# Reading a minibinder interface, one step at a time

The target is a GNAT family N-acetyltransferase from Gammaproteobacteria; the sequence shown may be one domain of it.

Target sequence: MKIETAQQTDLANIQALVADTSEHDVLPLLSEEGRQVYQEHVVGSLASTLDPKTYVSIKAELDGQLVGYASLRDGNYLTHLFVSKSSQGSGLGKALLKALLSGTENEQVTLRSSINAVSFYQKHGFVATGPEDQVHGIRFVPMSWSSNNA

Starting binder sequence: SEGEEEEENLSPEQRRRRARRMAEAMIGIIVYYLVTGGGPGLSDEEKERLKELADRLEKEEVTEEEILEEMENLPPELREAFEKVLRRMDQ

Every structure here, and every effect on binding, up, down or neutral, is a computational estimate, not a measurement.

## Helix 1 on the target's helical face

Step 1. Would you be able to tell me whether Y32→F + E58→A damages the interface between this binder and the target?

Result: No, the pair is predicted to benefit binding, and the variant becomes the parent. In the starting design, Y32 on binder helix 1 packs on Y38, H41 and V42 of a target helix and hydrogen-bonds to S45. F32 gives up that bond but keeps the packing and adds S45 to it. On helix 2, E58 packs on the target's H136, while A58 hardly reaches it. Nearby, binder I29 gains packing on H41. A plausible reason is that a purely aromatic ring suits this largely greasy patch, though the two substitutions were made together and cannot be credited separately.

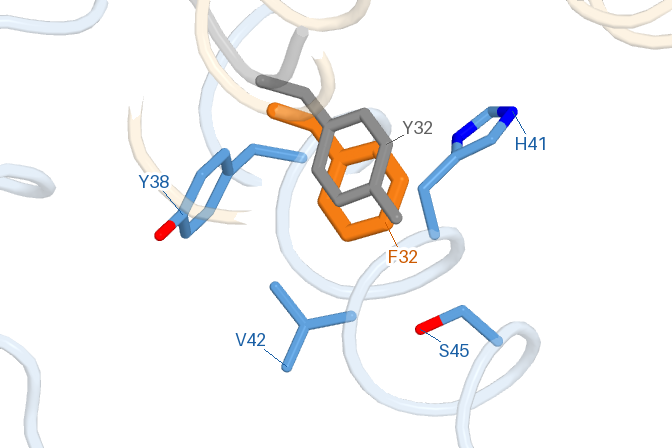
Close-up of Y32→F with target residues Y38, H41, V42 and S45: old side chain gray, new one orange, target blue. Here and below, any dashes link polar atoms that lie close in one sampled model; the description keeps to bonds found in a majority of the models.

Step 2. Does A25→V + L34→W hurt the binder's binding?

Result: Yes, binding is predicted to get worse, so the parent stays. Both residues are on helix 1. A25 only grazes the target's E33 and V37, and V25 packs properly on V37. L34 packs on V135 and its backbone hydrogen-bonds to R112. W34 keeps both and spreads over D133, Q134 and F140 as well. The one listed loss is binder V35's packing on I138. More contact with a worse outcome is a useful warning: the contacts do not explain this result, and a bigger side chain is not automatically a better one.

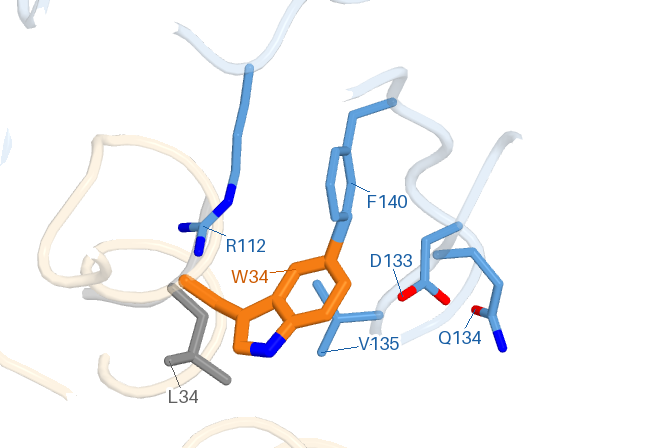
Close-up of L34→W with target residues R112, D133, Q134, V135 and F140.

Step 3. Does R21→I + Y33→L improve binding to the target?

Result: No, it is predicted to make binding much worse, and the parent is kept. R21, near the start of helix 1, forms a salt bridge with the target's E33. Isoleucine has no charge, so it cannot replace that bridge. Y33 only brushes H41, so it seems to have less to lose. The model finds no reliable placement for this variant, which leaves its new contacts unknown. Losing the charge pair is the likelier culprit, but the two substitutions are not separated.

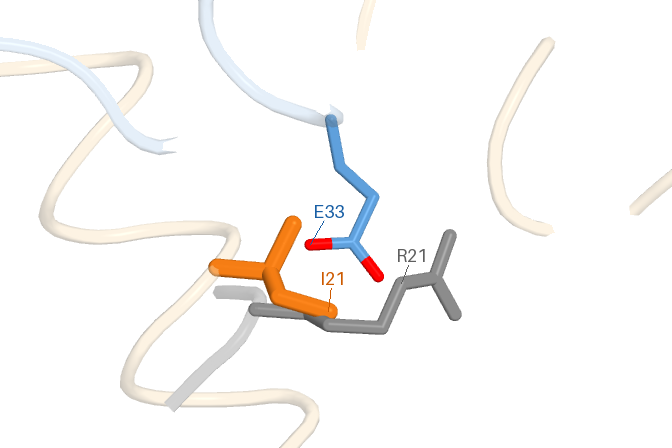
Close-up of R21→I with target residue E33.

## The end of helix 1, and its neighbors on helices 2 and 4

Step 4. Would you be able to tell me whether I29→L + G37→Q damages the interface?

Result: No, the prediction is that binding benefits, and this variant is the new parent. I29 packs on the target's V37 and H41; L29 is modelled holding H41 alone. G37, at the end of helix 1, just touches Y77, whereas Q37 makes a hydrogen bond to R73 through its backbone, not its side chain. Binder A81, on helix 4, loses its packing on H41. The new bond to R73 may outweigh these small losses, but the pair was tested only together.

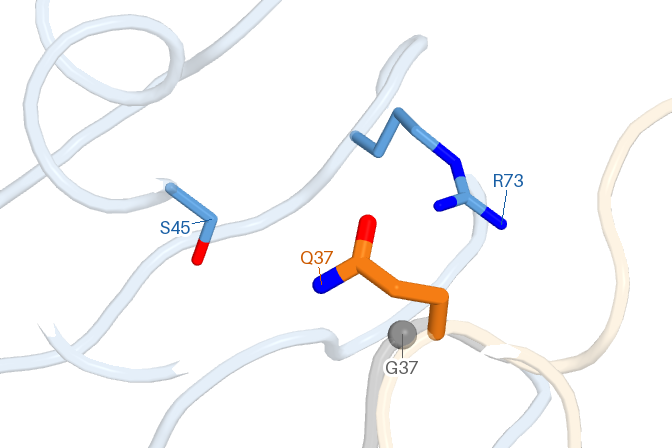
Close-up of G37→Q with target residues S45 and R73.

Step 5. Does A25→G + L34→Y + K51→L + A54→R hurt the binder's binding?

Result: Yes, it is expected to hurt binding badly, so the parent does not change. In the parent, K51 on helix 2 forms a salt bridge with the target's D133, and its side chain hydrogen-bonds to the backbone of Q134. L51 can do neither and packs on L29 of the target instead. Y34 loses the R112 bond and the V135 packing, touching S114 and I138. G25 and R54 make only marginal contacts. The whole binder settles in a different placement. Removing the lysine's charge is a reasonable suspect, but four simultaneous substitutions leave the blame shared.

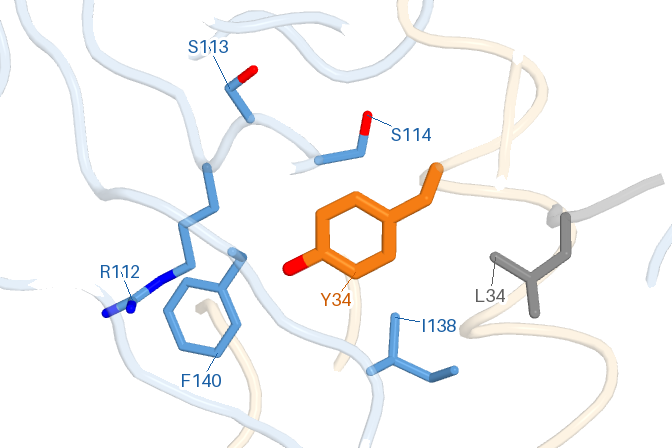
Close-up of L34→Y, with the old binder laid onto the new pose and target residues R112, S113, S114, I138 and F140.

Step 6. Does K47→D + V85→F improve binding to the target?

Result: No, the model predicts a large loss, and the parent holds. K47, on helix 2, sits close to the target's R112, which carries the same charge. Aspartate might be expected to fit better there, yet D47 has no lasting contact. On helix 4, V85 packs on V37, and F85 packs on both V37 and H41. The binder's placement changes, so the favorable charge match never forms in the model. The local contacts do not say which substitution causes the shift.

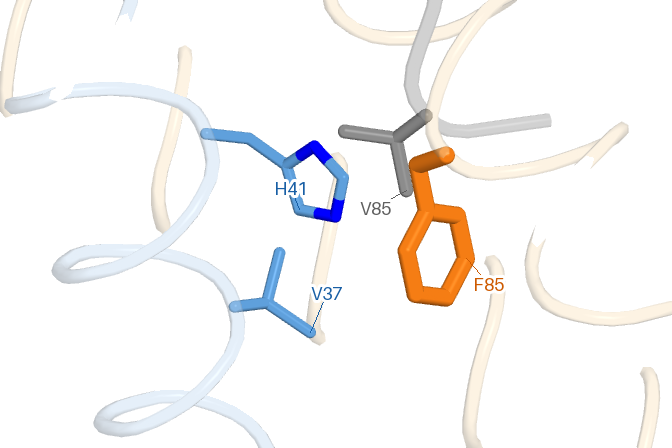
Close-up of V85→F, with the old binder laid onto the new pose and target residues V37 and H41.

## The R112 edge and the charged anchors

Step 7. Would you be able to tell me whether L34→I + P40→A damages the interface?

Result: No, binding is predicted to hold about level, and the parent is retained. I34 keeps the backbone hydrogen bond to R112 and the packing on V135, and adds F140. In the loop after helix 1, P40 packs on R73, while A40 packs on Y77. Around them, T36 trades its hydrogen bond to Y38 for packing, V35 lets go of V135, and K51 loses its bond to the backbone of Q134. Leucine and isoleucine are alike in size and greasiness, which fits a near-neutral result.

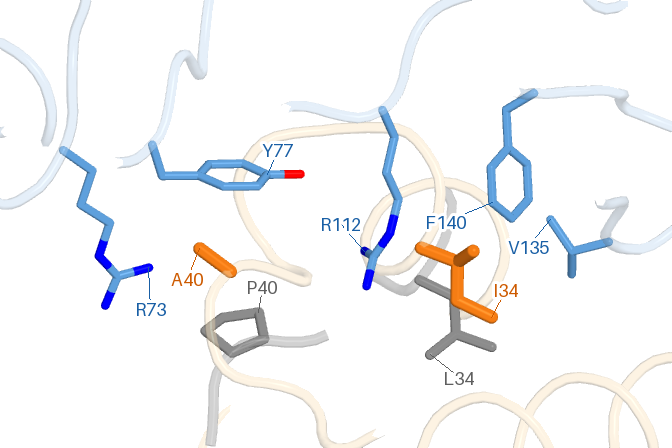
Close-up of L34→I and P40→A with target residues R73, Y77, R112, V135 and F140.

Step 8. Does K51→Y + R88→Q hurt the binder's binding?

Result: Yes, severely, according to the prediction, and the parent remains in place. K51 pairs with the target's D133, and R88 on helix 4 pairs with E40. Tyrosine and glutamine are both uncharged, so neither salt bridge can survive. No trustworthy placement emerges for the variant. Loss of the two charge pairs is a sensible inference, though this step cannot say which matters more.

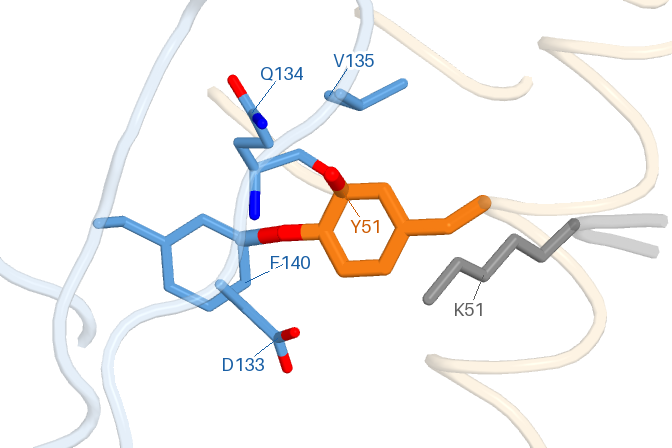
Close-up of K51→Y with target residues D133, Q134, V135 and F140.

Step 9. Does L29→D + A54→M improve binding to the target?

Result: No, binding is predicted to be far worse, so the parent carries on. L29 packs on H41 in the middle of the helical face. Aspartate is charged and shorter, a poor replacement for a greasy side chain. A54, on helix 2, only skims H136. Again the modelled placement is too uncertain to read new contacts. The buried charge is the more obvious problem, but A54→M is not excluded.

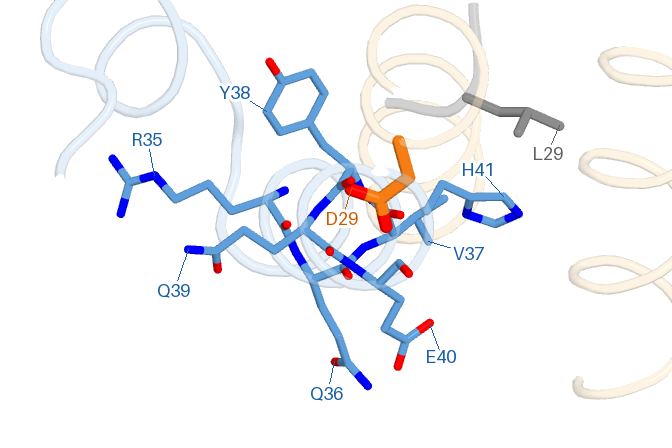
Close-up of L29→D, laid onto the earlier design's pose, with target residues R35, Q36, V37, Y38, Q39, E40 and H41.

Step 10. Would you be able to tell me whether V31→L + L34→Q + T36→N + V85→A damages the interface?

Result: Yes, binding likely suffers greatly in the model, and the parent is unchanged. V31 packs on Y38, H136 and I138; L34 packs on V135; T36 hydrogen-bonds to Y38; V85 packs on V37. The variant has no dependable placement, so the fate of each contact is unknown. Q34 puts a polar group where a greasy one sat, and A85 is smaller than valine. Both could weaken packing, but the four effects cannot be untangled.

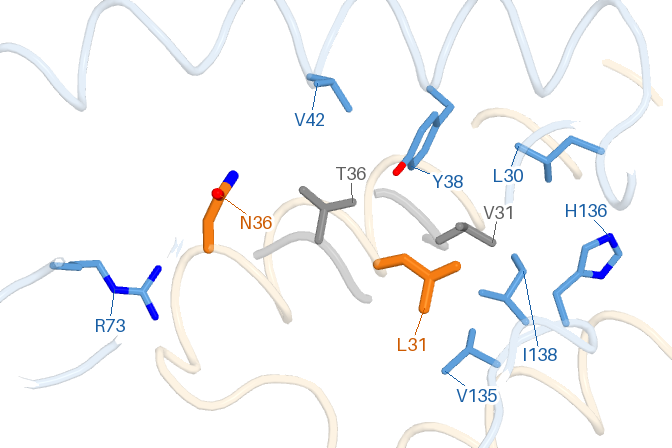
Close-up of V31→L and T36→N, laid onto the earlier design's pose, with target residues L30, Y38, V42, R73, V135, H136 and I138.

Step 11. Does L34→M + E66→V hurt the binder's binding?

Result: Yes, a plain loss is predicted, and the parent stands. M34 packs on S114, I138 and F140, but gives up the packing on V135 and the backbone bond to R112. E66, on helix 3, has no lasting target contact before or after. The binder also moves to a different placement. Methionine is greasy too, so polarity is not the issue; the lost R112 and V135 contacts are a possible reason.

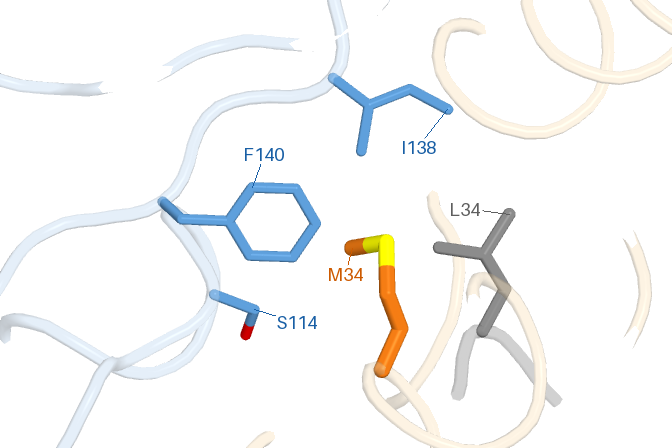
Close-up of L34→M, with the old binder laid onto the new pose and target residues S114, I138 and F140.

## Helix 1 between the target's helix and strands

Step 12. Does V35→Y + T36→H + E61→D + N73→K improve binding to the target?

Result: Yes, it is predicted to improve binding, and this variant takes over as the parent. V35 packs on V135 and I138; Y35 keeps I138 and reaches V26 and F140. T36 hydrogen-bonds to Y38; H36 packs on Y38, V42 and H80 instead. D61 and K73, like the residues they replace, have no lasting target contact. K51 loses its bond to the backbone of Q134. The larger aromatic side chains at 35 and 36 probably help by covering more of the target, though the step does not isolate either.

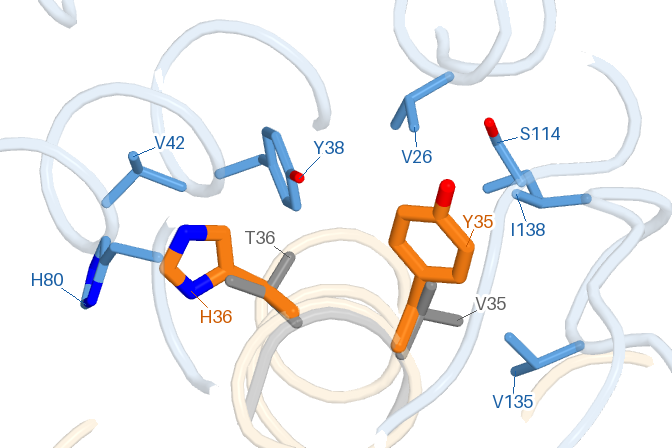
Close-up of V35→Y and T36→H with target residues V26, Y38, V42, H80, S114, V135 and I138.

Step 13. Would you be able to tell me whether L29→F + F32→M + A54→Q + M89→K damages the interface?

Result: Yes, heavy damage is predicted, so the parent is kept. L29 now packs on V37 and H41, but F29 turns up on V42 and S45. F32 covers Y38, H41, V42 and S45; M32 keeps only V42 and adds H80. Q54 packs on L30, and K89 loses a faint touch on E33. The placement is different. Losing the aromatic ring at 32 may contribute, but the substitutions are not separated.

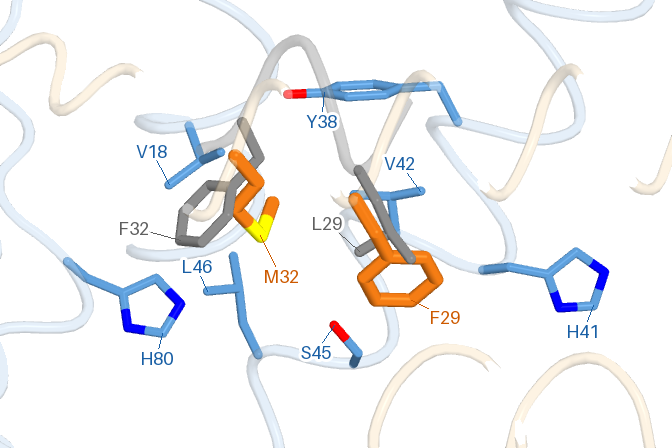
Close-up of F32→M and L29→F, with the old binder laid onto the new pose and target residues V18, Y38, H41, V42, S45, L46 and H80.

Step 14. Does L29→D + Q37→M hurt the binder's binding?

Result: Yes, the predicted harm is large, and the parent stays put. Aspartate again replaces the leucine that packs on V37 and H41, this time with a different partner. Q37 makes its bond to R73 through the backbone, so methionine could in principle keep it. The model offers no reliable placement to check. A charge among greasy contacts at 29 is the simplest inference.

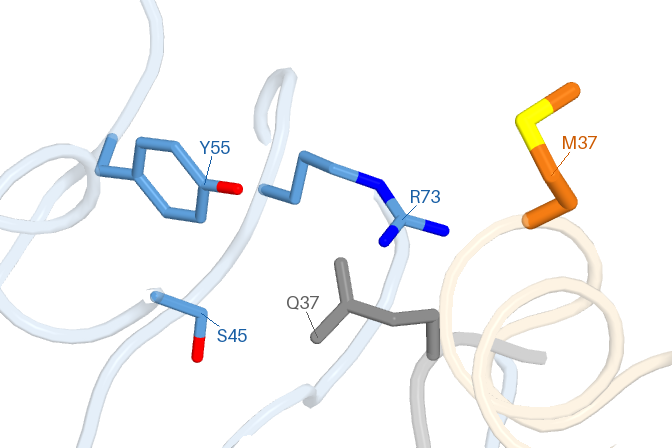
Close-up of Q37→M, laid onto the earlier design's pose, with target residues S45, Y55 and R73.

## Helix 1 and the loop after it

Step 15. Does E24→L + L29→W improve binding to the target?

Result: No, binding is predicted to be much worse, and the parent is unchanged. E24 hydrogen-bonds to S31 and packs on S31 and E33. L24 cannot make that bond, and packs on E33 and G34. W29 packs on V42 rather than V37 and H41. The binder shifts: F32 drops H41 and S45, though R20 gains a salt bridge with E33. Tryptophan's bulk may force the shift, but E24→L could share the cause.

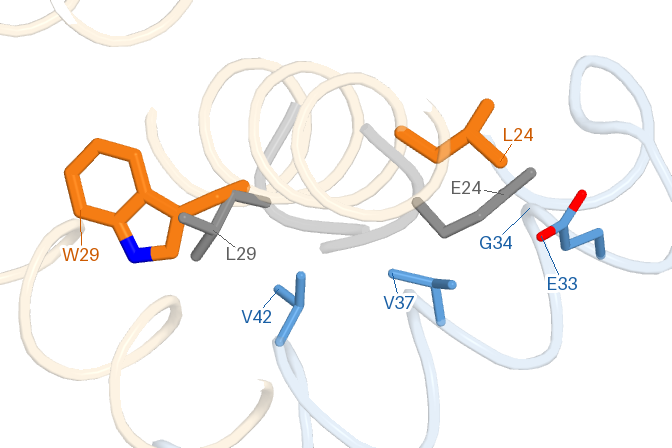
Close-up of E24→L and L29→W, with the old binder laid onto the new pose and target residues E33, G34, V37 and V42.

Step 16. Would you be able to tell me whether G38→L + A54→L damages the interface?

Result: Yes, binding likely suffers a large loss in the prediction, and the parent remains. G38, in the loop after helix 1, lightly touches Y77 and R112. L38 instead packs on L81, F120 and Y121 of the target, in a different placement. L54 is still marginal, near L29 and L30. A bulky greasy side chain in place of glycine may favor this other site, but the pair is not separated.

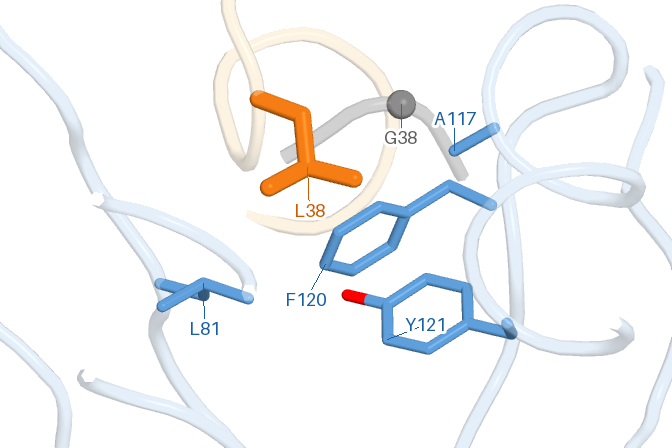
Close-up of G38→L, with the old binder laid onto the new pose and target residues L81, A117, F120 and Y121.

Step 17. Does G28→A + V31→F + F32→L + M89→I hurt the binder's binding?

Result: Yes, very much so by prediction, and the parent is not replaced. V31 leaves Y38 and I138, and F31 packs on S22, D25 and V26. F32 covers four residues of the target helix; L32 packs only on F82. A28 gains Y38 and V42, and I89 gains V37, but in a different placement. Swapping the aromatic ring at 32 for a smaller side chain may matter, with three other changes alongside.

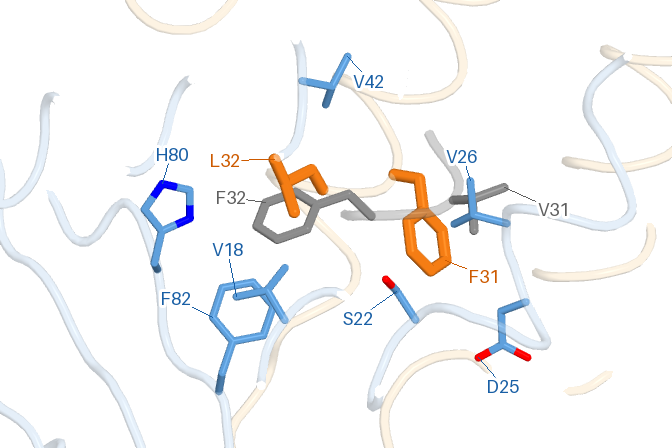
Close-up of F32→L and V31→F, with the old binder laid onto the new pose and target residues V18, S22, D25, V26, V42, H80 and F82.

## The whole interface

The best design overall is the parent from step 12, predicted to bind far better than the starting design.

Final binder sequence: SEGEEEEENLSPEQRRRRARRMAEAMIGLIVFYLYHQGGPGLSDEEKERLKELADRLAKEDVTEEEILEEMEKLPPELREAFEKVLRRMDQ

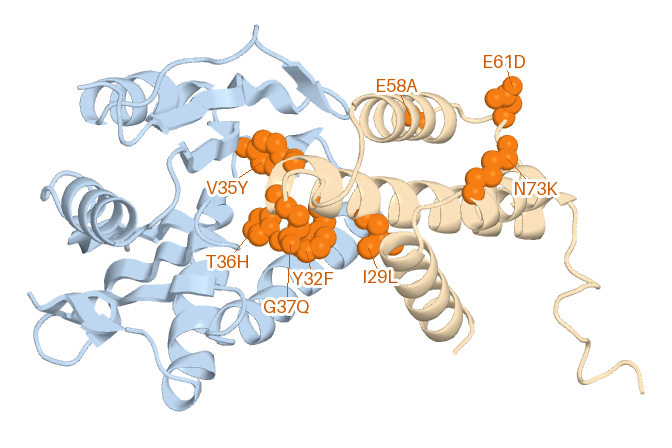
The whole final complex, target pale blue and binder pale orange, with the side chains that differ from the start as orange spheres.

## What this target wants from a binder

The predictions favor a helix 1 that is greasy in the middle and charged where the target is. Position 32 favors phenylalanine over Y38, H41, V42 and S45; methionine and leucine appear only in losing combinations. Position 29 favors leucine. Aspartate there fails with two different partners, and phenylalanine and tryptophan also fare badly, though never alone.

Position 34 favors leucine or isoleucine, beside V135 with a backbone bond to R112. Tryptophan, tyrosine, methionine and glutamine all come with losses, so neither extra size nor extra contact is a safe guide. Tyrosine at 35 and histidine at 36 look favorable as a pair.

The predictions also favor keeping positive charges opposite the target's acids: R21 for E33, K51 for D133 and R88 for E40. Every step that removes one is a large predicted loss, always with other substitutions present. K47 near R112 looks like a mismatch, yet the one step with aspartate there does not help.

Finally, avoid bulk at glycine 38, and be cautious at 54, where every replacement tried belongs to a losing combination. Change few positions at once, so that the next result can be traced to its cause.